Mutating a minibinder against a Haloferax OB-fold nucleic acid binding domain protein

Target sequence: MCGSRFDADHRGAAASAFPAVGRRLVNRLRARARRRLVGATPERRVHDLDGVARATVVGTVAGVAGDGPAVEVWRGEASAGDGRRGDGSRPVVGRATRPFVLRDATGEVRVRVPPGGHVAFGGEEVTGVVARGDEVSVTGRVVRGRDRERRRLLTGPRFVVRAGDT

Starting binder sequence: MEDLLFVIVANGIKLYVYKNGFEIEFKDDTTRTFEFDGNIYDLILELKGKSKKKIIRFAEKIIFYLR

Structure prediction before any mutation:
Amino acid sequence: MCGSRFDADHRGAAASAFPAVGRRLVNRLRARARRRLVGATPERRVHDLDGVARATVVGTVAGVAGDGPAVEVWRGEASAGDGRRGDGSRPVVGRATRPFVLRDATGEVRVRVPPGGHVAFGGEEVTGVVARGDEVSVTGRVVRGRDRERRRLLTGPRFVVRAGDT
Amino acid sequence: MEDLLFVIVANGIKLYVYKNGFEIEFKDDTTRTFEFDGNIYDLILELKGKSKKKIIRFAEKIIFYLR
Repeated sequence: MCGSRFDADHRGAAASAFPAVGRRLVNRLRARARRRLVGATPERRVHDLDGVARATVVGTVAGVAGDGPAVEVWRGEASAGDGRRGDGSRPVVGRATRPFVLRDATGEVRVRVPPGGHVAFGGEEVTGVVARGDEVSVTGRVVRGRDRERRRLLTGPRFVVRAGDT
Repeated sequence: MEDLLFVIVANGIKLYVYKNGFEIEFKDDTTRTFEFDGNIYDLILELKGKSKKKIIRFAEKIIFYLR
């Protein structure tokens, strides 16, 4: 199959009007589902996480693994195989995450953004940074980690980190 | 991210390939995600037939260029 055949493989989903309209609807439904997920997940303090399968925890980022922010989302451009050329490149949204520690008045819990985990910034912002000292809301599954201390970990599936207002 | 297509695991690194992007999960649990506006079938076709190691190297090069 050549590149023109690959484009034809998207005939029912060509980049014209229909696929773009369908994507907007799907994105709105996903955003609504995420808001319902967060709203249906009980808010807990860290010391109340024992025996809990899922929780929303509100607190501050107390520590981040390595040098850098817990989450960074940015806009960029990518060009397969060519490196830094801007011409012919494609817009992309990049994201980097690092394990971090979430602290509230009752304790600390580790957080790992899982594959497919969602990160939201205030308003409709797509880009942003979550750094040490920032207040966040984390919704996810409560598990025991694999480390020697078997510390609690907040991760996925169905994971949302919100920074700023909802 | 839309529709997970496949996952490649090599050298302790996991590459999740979606219809419109990919995600890399490193040994230290850091992650990098790249989401495009539209599918990436052209990029995926360039990876067809390549070894898992080459596919991960390709994804790492894209990440490097995006910095």

All structures and binding effects described here are computed, and none has been tested experimentally.

1. The first candidate carries E23Q/F34M/I40E, and its predicted binding is much weaker than the starting design's. In the binder's third strand, E23 forms a salt bridge with target R95 and a hydrogen bond to the backbone of target G116. Neutral glutamine loses both. M34 still touches target V92, E40 makes no lasting contact, and the binder shifts. The lost charge pair is a plausible cause, though the three mutations cannot be separated. The starting design stays.

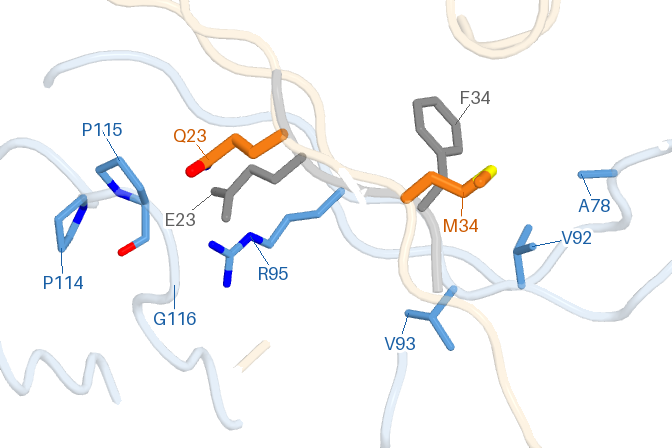
E23Q and F34M near target V92, R95, P115 and G116, with old side chains in gray, new ones in orange and target residues in blue. Each close-up shows one of several predicted models, with close polar atoms joined by dashes; a bond that most other predictions lack is treated as absent in the text.

2. With D28L/Y65N, the candidate is expected to be a far weaker binder and is dropped. Originally, binder loop residue D28 only grazes target P99, and Y65 in the second helix has no stable target contact. The candidate cannot be placed reliably on the target, so contacts do not explain the result.

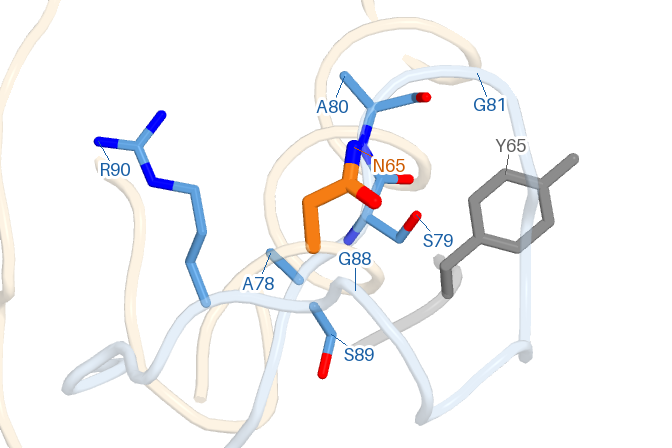
Y65N overlaid on the earlier design's pose, near target A78 to G81 and G88 to R90.

3. F36Y alone is predicted to weaken binding sharply. F36, in the binder's fourth strand, rests against target A78, R90 and V92. Tyrosine keeps the latter two but leaves A78, and the salt bridge from binder D42 to target R90 disappears. The added hydroxyl probably suits this partly nonpolar patch poorly, so phenylalanine stays.

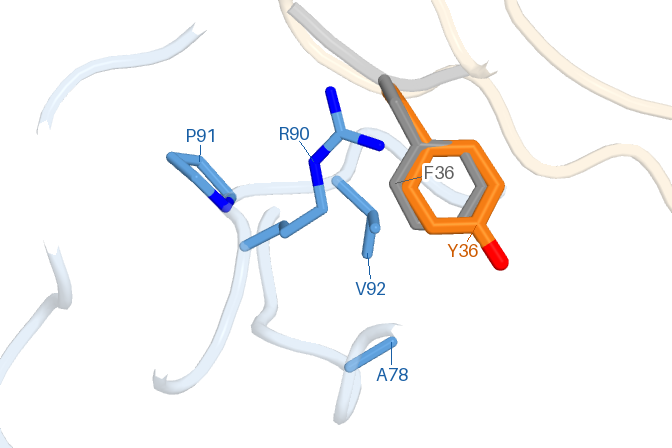
F36Y beside target A78, R90, P91 and V92.

4. For Y18M/D29N, predicted affinity falls steeply. Y18, in the binder's second strand, brushes target P115 and G116, whereas methionine makes no steady contact. In the fourth strand, N29 still lies against target P99 and R112 but lacks the charge for aspartate's salt bridge to R112. Either mutation could be responsible, and neither is kept.

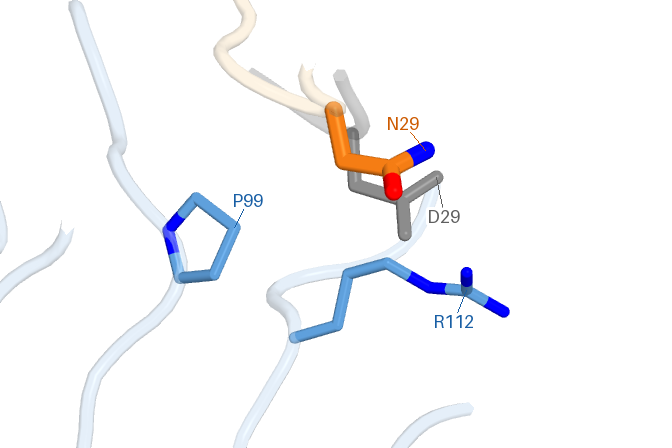
D29N beside target P99 and R112.

5. Y16W scores far below the starting design in predicted binding and is discarded. Both rings contact target P115 from the binder's second strand. With tryptophan, however, the salt bridges from binder E23 to target R95 and binder D42 to target R90 are lost, as is binder F36's packing against R90. The larger ring may disturb how the whole binder sits.

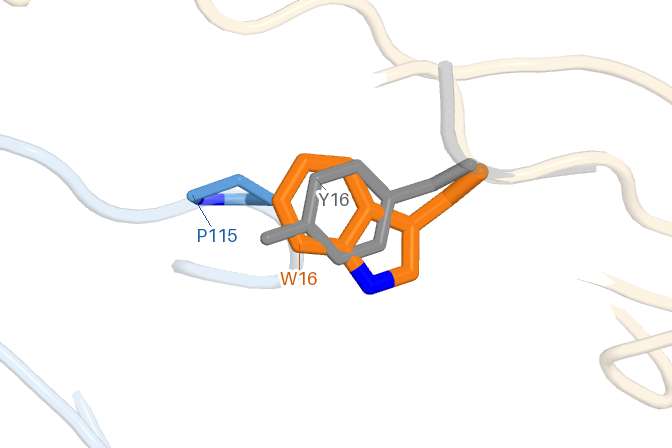
Y16W beside target P115.

6. With F34I, predicted binding is stronger. This fourth-strand position packs against target V92 both before and after. Elsewhere, binder E25 gains a salt bridge to target R112, while binder R32 comes close to the like-charged target R98. Isoleucine branches near the backbone and favors strands, so it may steady this one while preserving the nonpolar contact. The candidate becomes the best design so far.

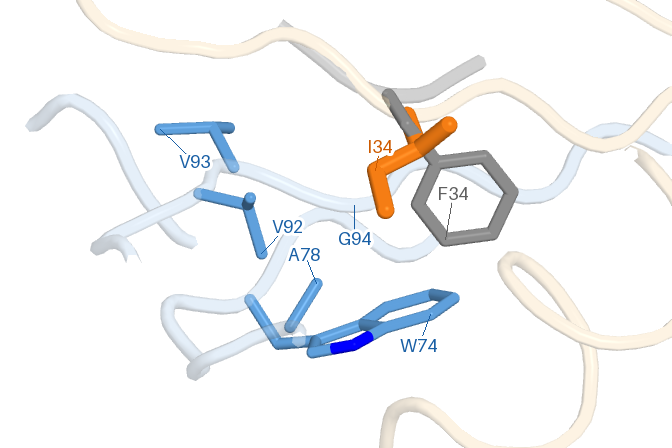
F34I near target W74, A78, V92, V93 and G94.

7. Adding I62Q leaves predicted affinity about the same. In the binder's second helix, isoleucine skims target A78, and glutamine skims A78 and S79, suggesting a peripheral position that tolerates a polar group. Binder D42 loses its salt bridge to target R90, while the backbone of binder N39 gains a hydrogen bond to it. Losing that bridge is therefore not always costly. The mutation is not retained.

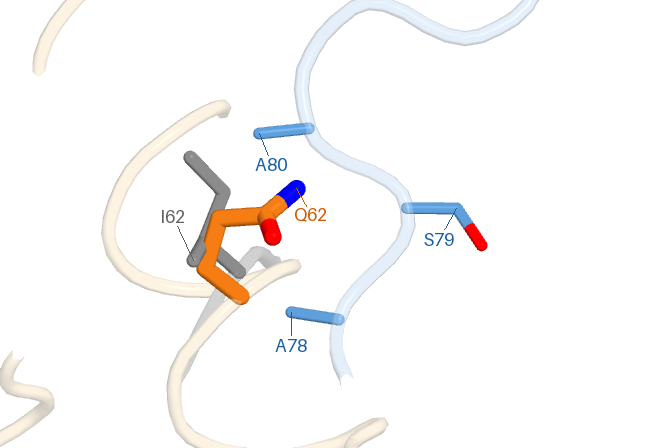
I62Q beside target A78, S79 and A80.

8. D29G/D37E/I62Q scores level with the best design so far in predicted binding and is set aside. Glycine gives up the binder's salt bridge from position 29 to target R112. In the loop after the fourth strand, E37 trades aspartate's salt bridge with target R23 for backbone hydrogen bonds involving target R90 and P91. Binder Q62 bonds to the backbone of target S79. Gains may offset losses, but D29's charge is dispensable here, which cautions against blaming it alone for candidate 4.

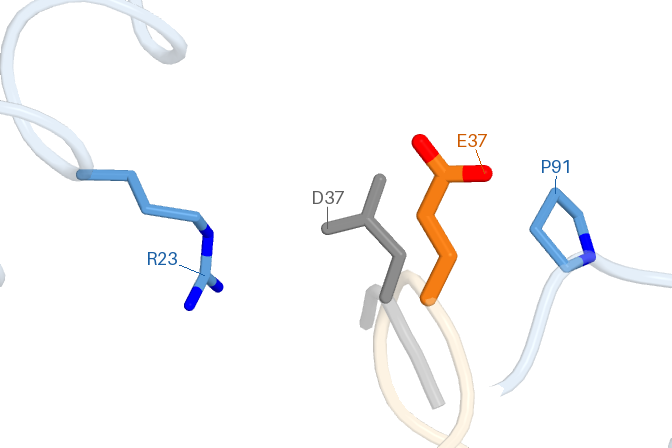
D37E with target R23 and P91.

9. I24L/T33L is predicted to strengthen binding. Position 24, in the binder's third strand, has no persistent target contact with either residue. In the fourth strand, L33 keeps threonine's backbone hydrogen bond to target R95 and adds packing against that residue. Arginine has a hydrocarbon stretch that leucine can cover, a plausible source of the gain, although I24L may contribute through the fold. Both mutations join F34I in the best design so far.

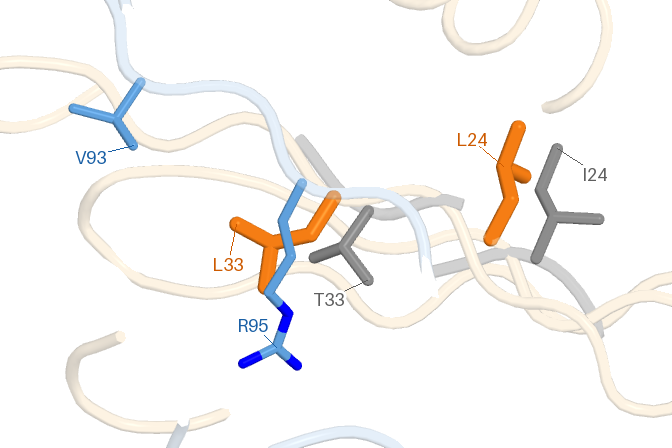
T33L and I24L, shown with target V93 and R95.

10. L43M makes little difference to predicted binding. Leucine in the binder's first helix touches target A80 and R90, while methionine reaches only A80. Binder N39 gains a backbone hydrogen bond to target R90, perhaps compensating. The site seems to accept either nonpolar side chain, and L43 stays for now.

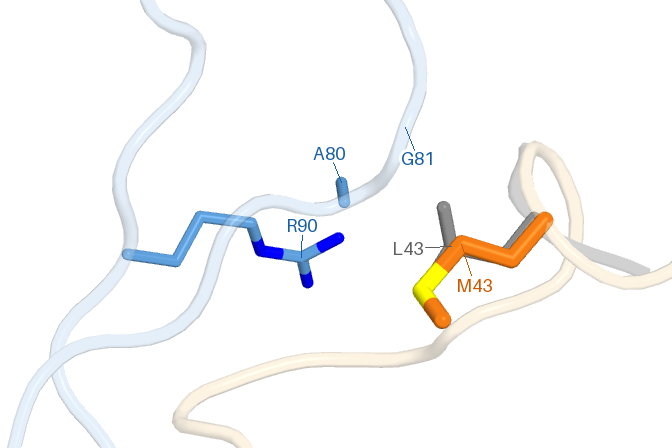
L43M near target A80, G81 and R90.

11. The L33W/Y41Q/R67Y candidate is expected to be a much weaker binder. It replaces residues that each pack against the target: L33 against target R95, first-helix Y41 against target R11, and terminal R67 against target W74. No dependable pose emerges. Tryptophan may be too bulky where leucine fits, but no single mutation can be blamed, and all are rejected.

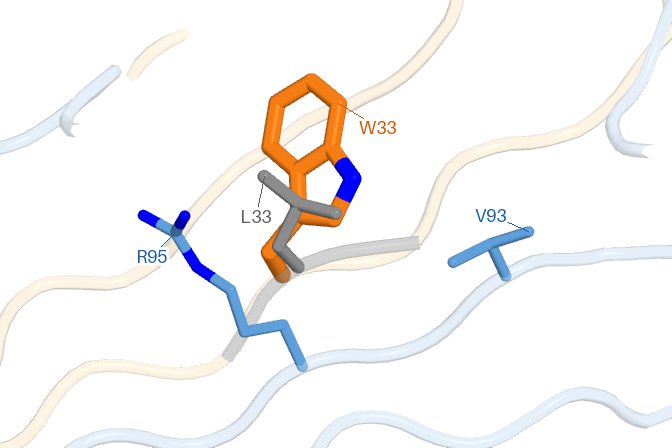
L33W with target V93 and R95.

12. With E25R, predicted affinity hardly moves. E25, in the binder's third strand, forms a salt bridge with target R112 and touches target P115. Arginine instead puts a positive charge near R112 but hydrogen bonds to the backbone of target V113. That bond may balance the repulsion, so the charge reversal is tolerated, though not adopted.

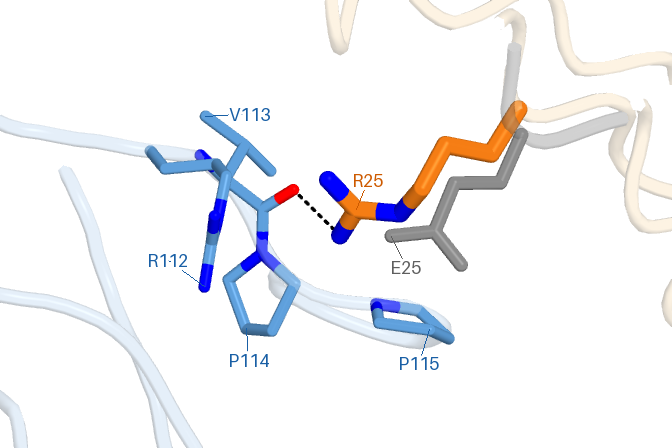
E25R beside target R112, V113, P114 and P115.

13. L4I/Y16F/E46K gives essentially unchanged predicted binding and is not carried forward. Binder loop position 4 makes no regular contact either way. F16 packs against target P115 as tyrosine does, suggesting that the hydroxyl is unnecessary. In the binder's first helix, E46 touches target G81 and hydrogen bonds to the backbone of target D82, while lysine bonds to the backbone of target A80. Either charge can apparently find a backbone partner here.

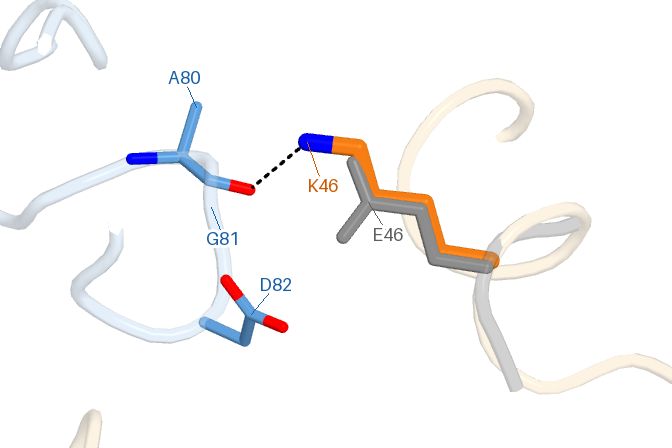
E46K near target A80, G81 and D82.

14. Predicted binding is weaker with Y41P/E46M/R57D. Binder P41 loses tyrosine's contact with target R11, and M46 cannot make the side-chain hydrogen bond available to glutamate or lysine. Position 57, in the second helix, has no steady target contact before or after. The binder shifts and loses contacts with target R90. Proline may distort the first helix, though its effect is not isolated. The best design so far stands.

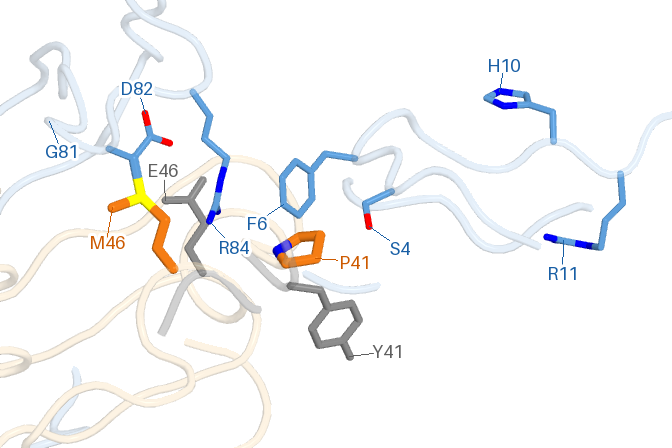
E46M and Y41P near target H10, R11, G81 and D82.

15. For I8K/E23R/R32Y, predicted affinity drops a long way, and the candidate is discarded. Binder R23 loses glutamate's bonds to target R95 and G116, echoing candidate 1. Binder Y32 adds target W74 to the existing contact with target A96, but the pose moves and binder Y16 and E25 leave target P115. Position 8, in the first strand, has no lasting target contact, so lysine there could act through the fold. The result again points to E23 without proving its role.

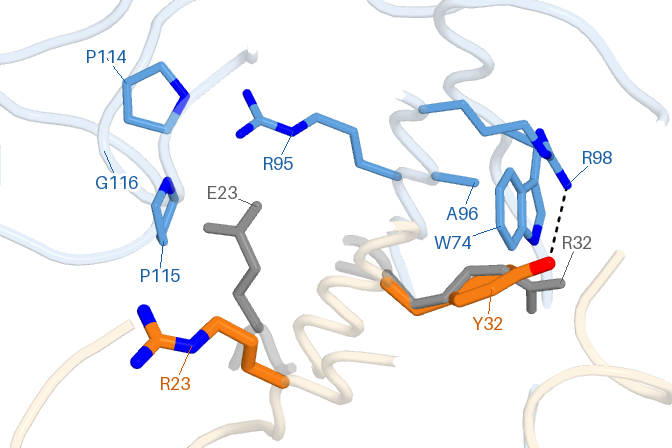
R32Y and E23R near target W74, R95, A96, P115 and G116.

16. L4Q/Y16S/F36Y is predicted to weaken binding greatly and is also dropped. Binder Q4 makes no consistent contact, small S16 no longer reaches target P115, and Y36 again leaves target A78 as the binder shifts. Since F36Y alone carries a large penalty in candidate 3, it could account for much of this one, leaving serine's cost uncertain.

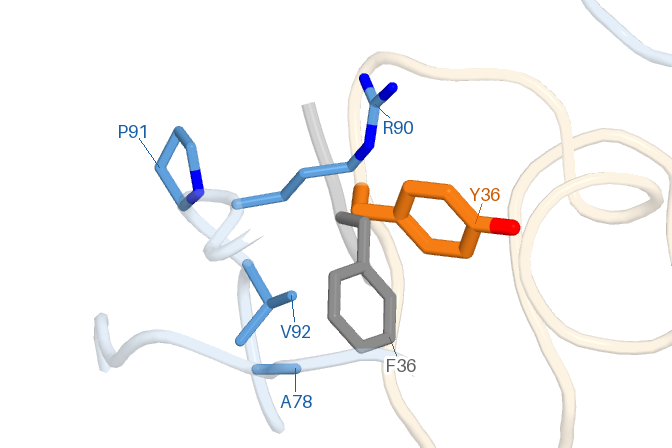
F36Y among target A78, R90, P91 and V92.

17. T30S/L43I/I63F is expected to be a stronger binder, and all three mutations are kept. Binder S30 preserves threonine's contact with target R98, while I43 loses target A80 and only grazes R90. In the second helix, I63 has no stable target contact, but phenylalanine packs against target W74 and R95. The pose adjusts, and binder D37 and N39 gain backbone hydrogen bonds to target P91 and R90, respectively. An aromatic ring suits tryptophan and arginine neighbors, making F63 an appealing explanation, although it is not tested alone.

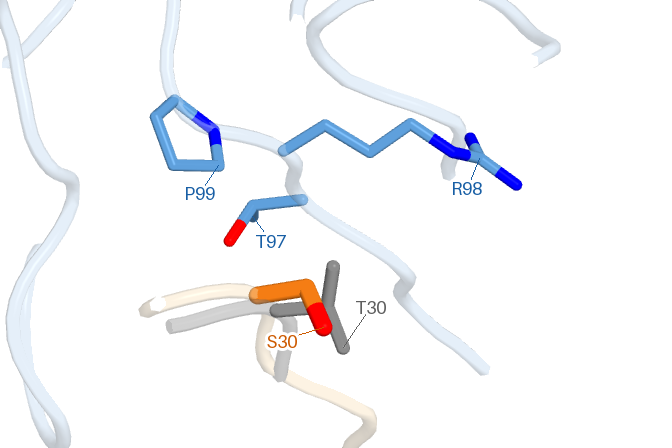
T30S beside target T97, R98 and P99.

Candidate 17 is the best design overall. It carries I24L/T30S/T33L/F34I/L43I/I63F, its interface is modeled with confidence, and its predicted binding is much stronger than the starting design's.

Final binder sequence: MEDLLFVIVANGIKLYVYKNGFELEFKDDSTRLIEFDGNIYDIILELKGKSKKKIIRFAEKIFFYLR

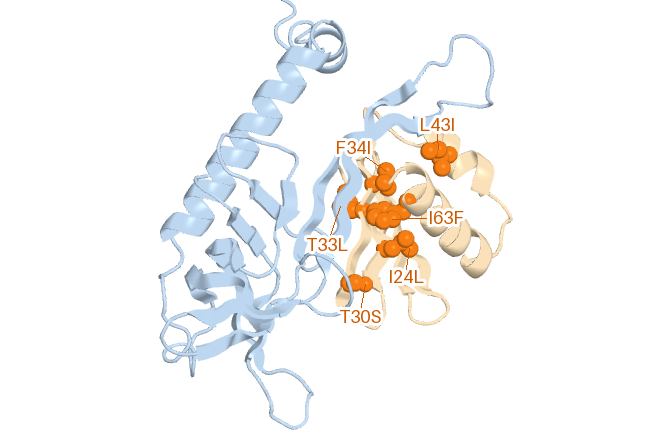
The final complex, with the target in pale blue, the binder in pale orange and side chains that differ from the start as orange spheres.

The predictions favor a binder that pairs its fourth strand with the target's strand, with backbone hydrogen bonds from binder positions 31, 33 and 35 to target T97, R95 and V93. Along that strand they favor nonpolar side chains: leucine at 33 against target R95, and isoleucine at 34 and phenylalanine at 36 against target V92. The binder's second helix extends this surface, with L66 against target A78 and V92 and F63 against target W74 and R95. At binder position 16, a ring the size of tyrosine or phenylalanine suits target P115.

Acidic binder residues meet the target's arginines. E23, paired with target R95, looks the most worth preserving, although it is only ever changed alongside other residues. The salt bridges from binder E25, D29, D37 and D42 can each be lost in some setting without a net predicted cost.

The clearest changes to avoid in the binder are tyrosine at 36 and tryptophan at 16, each of which lowers predicted affinity greatly on its own. Evidence from combined mutations also argues, less firmly, against removing the negative charge at 23, placing tryptophan at 33 or replacing Y41.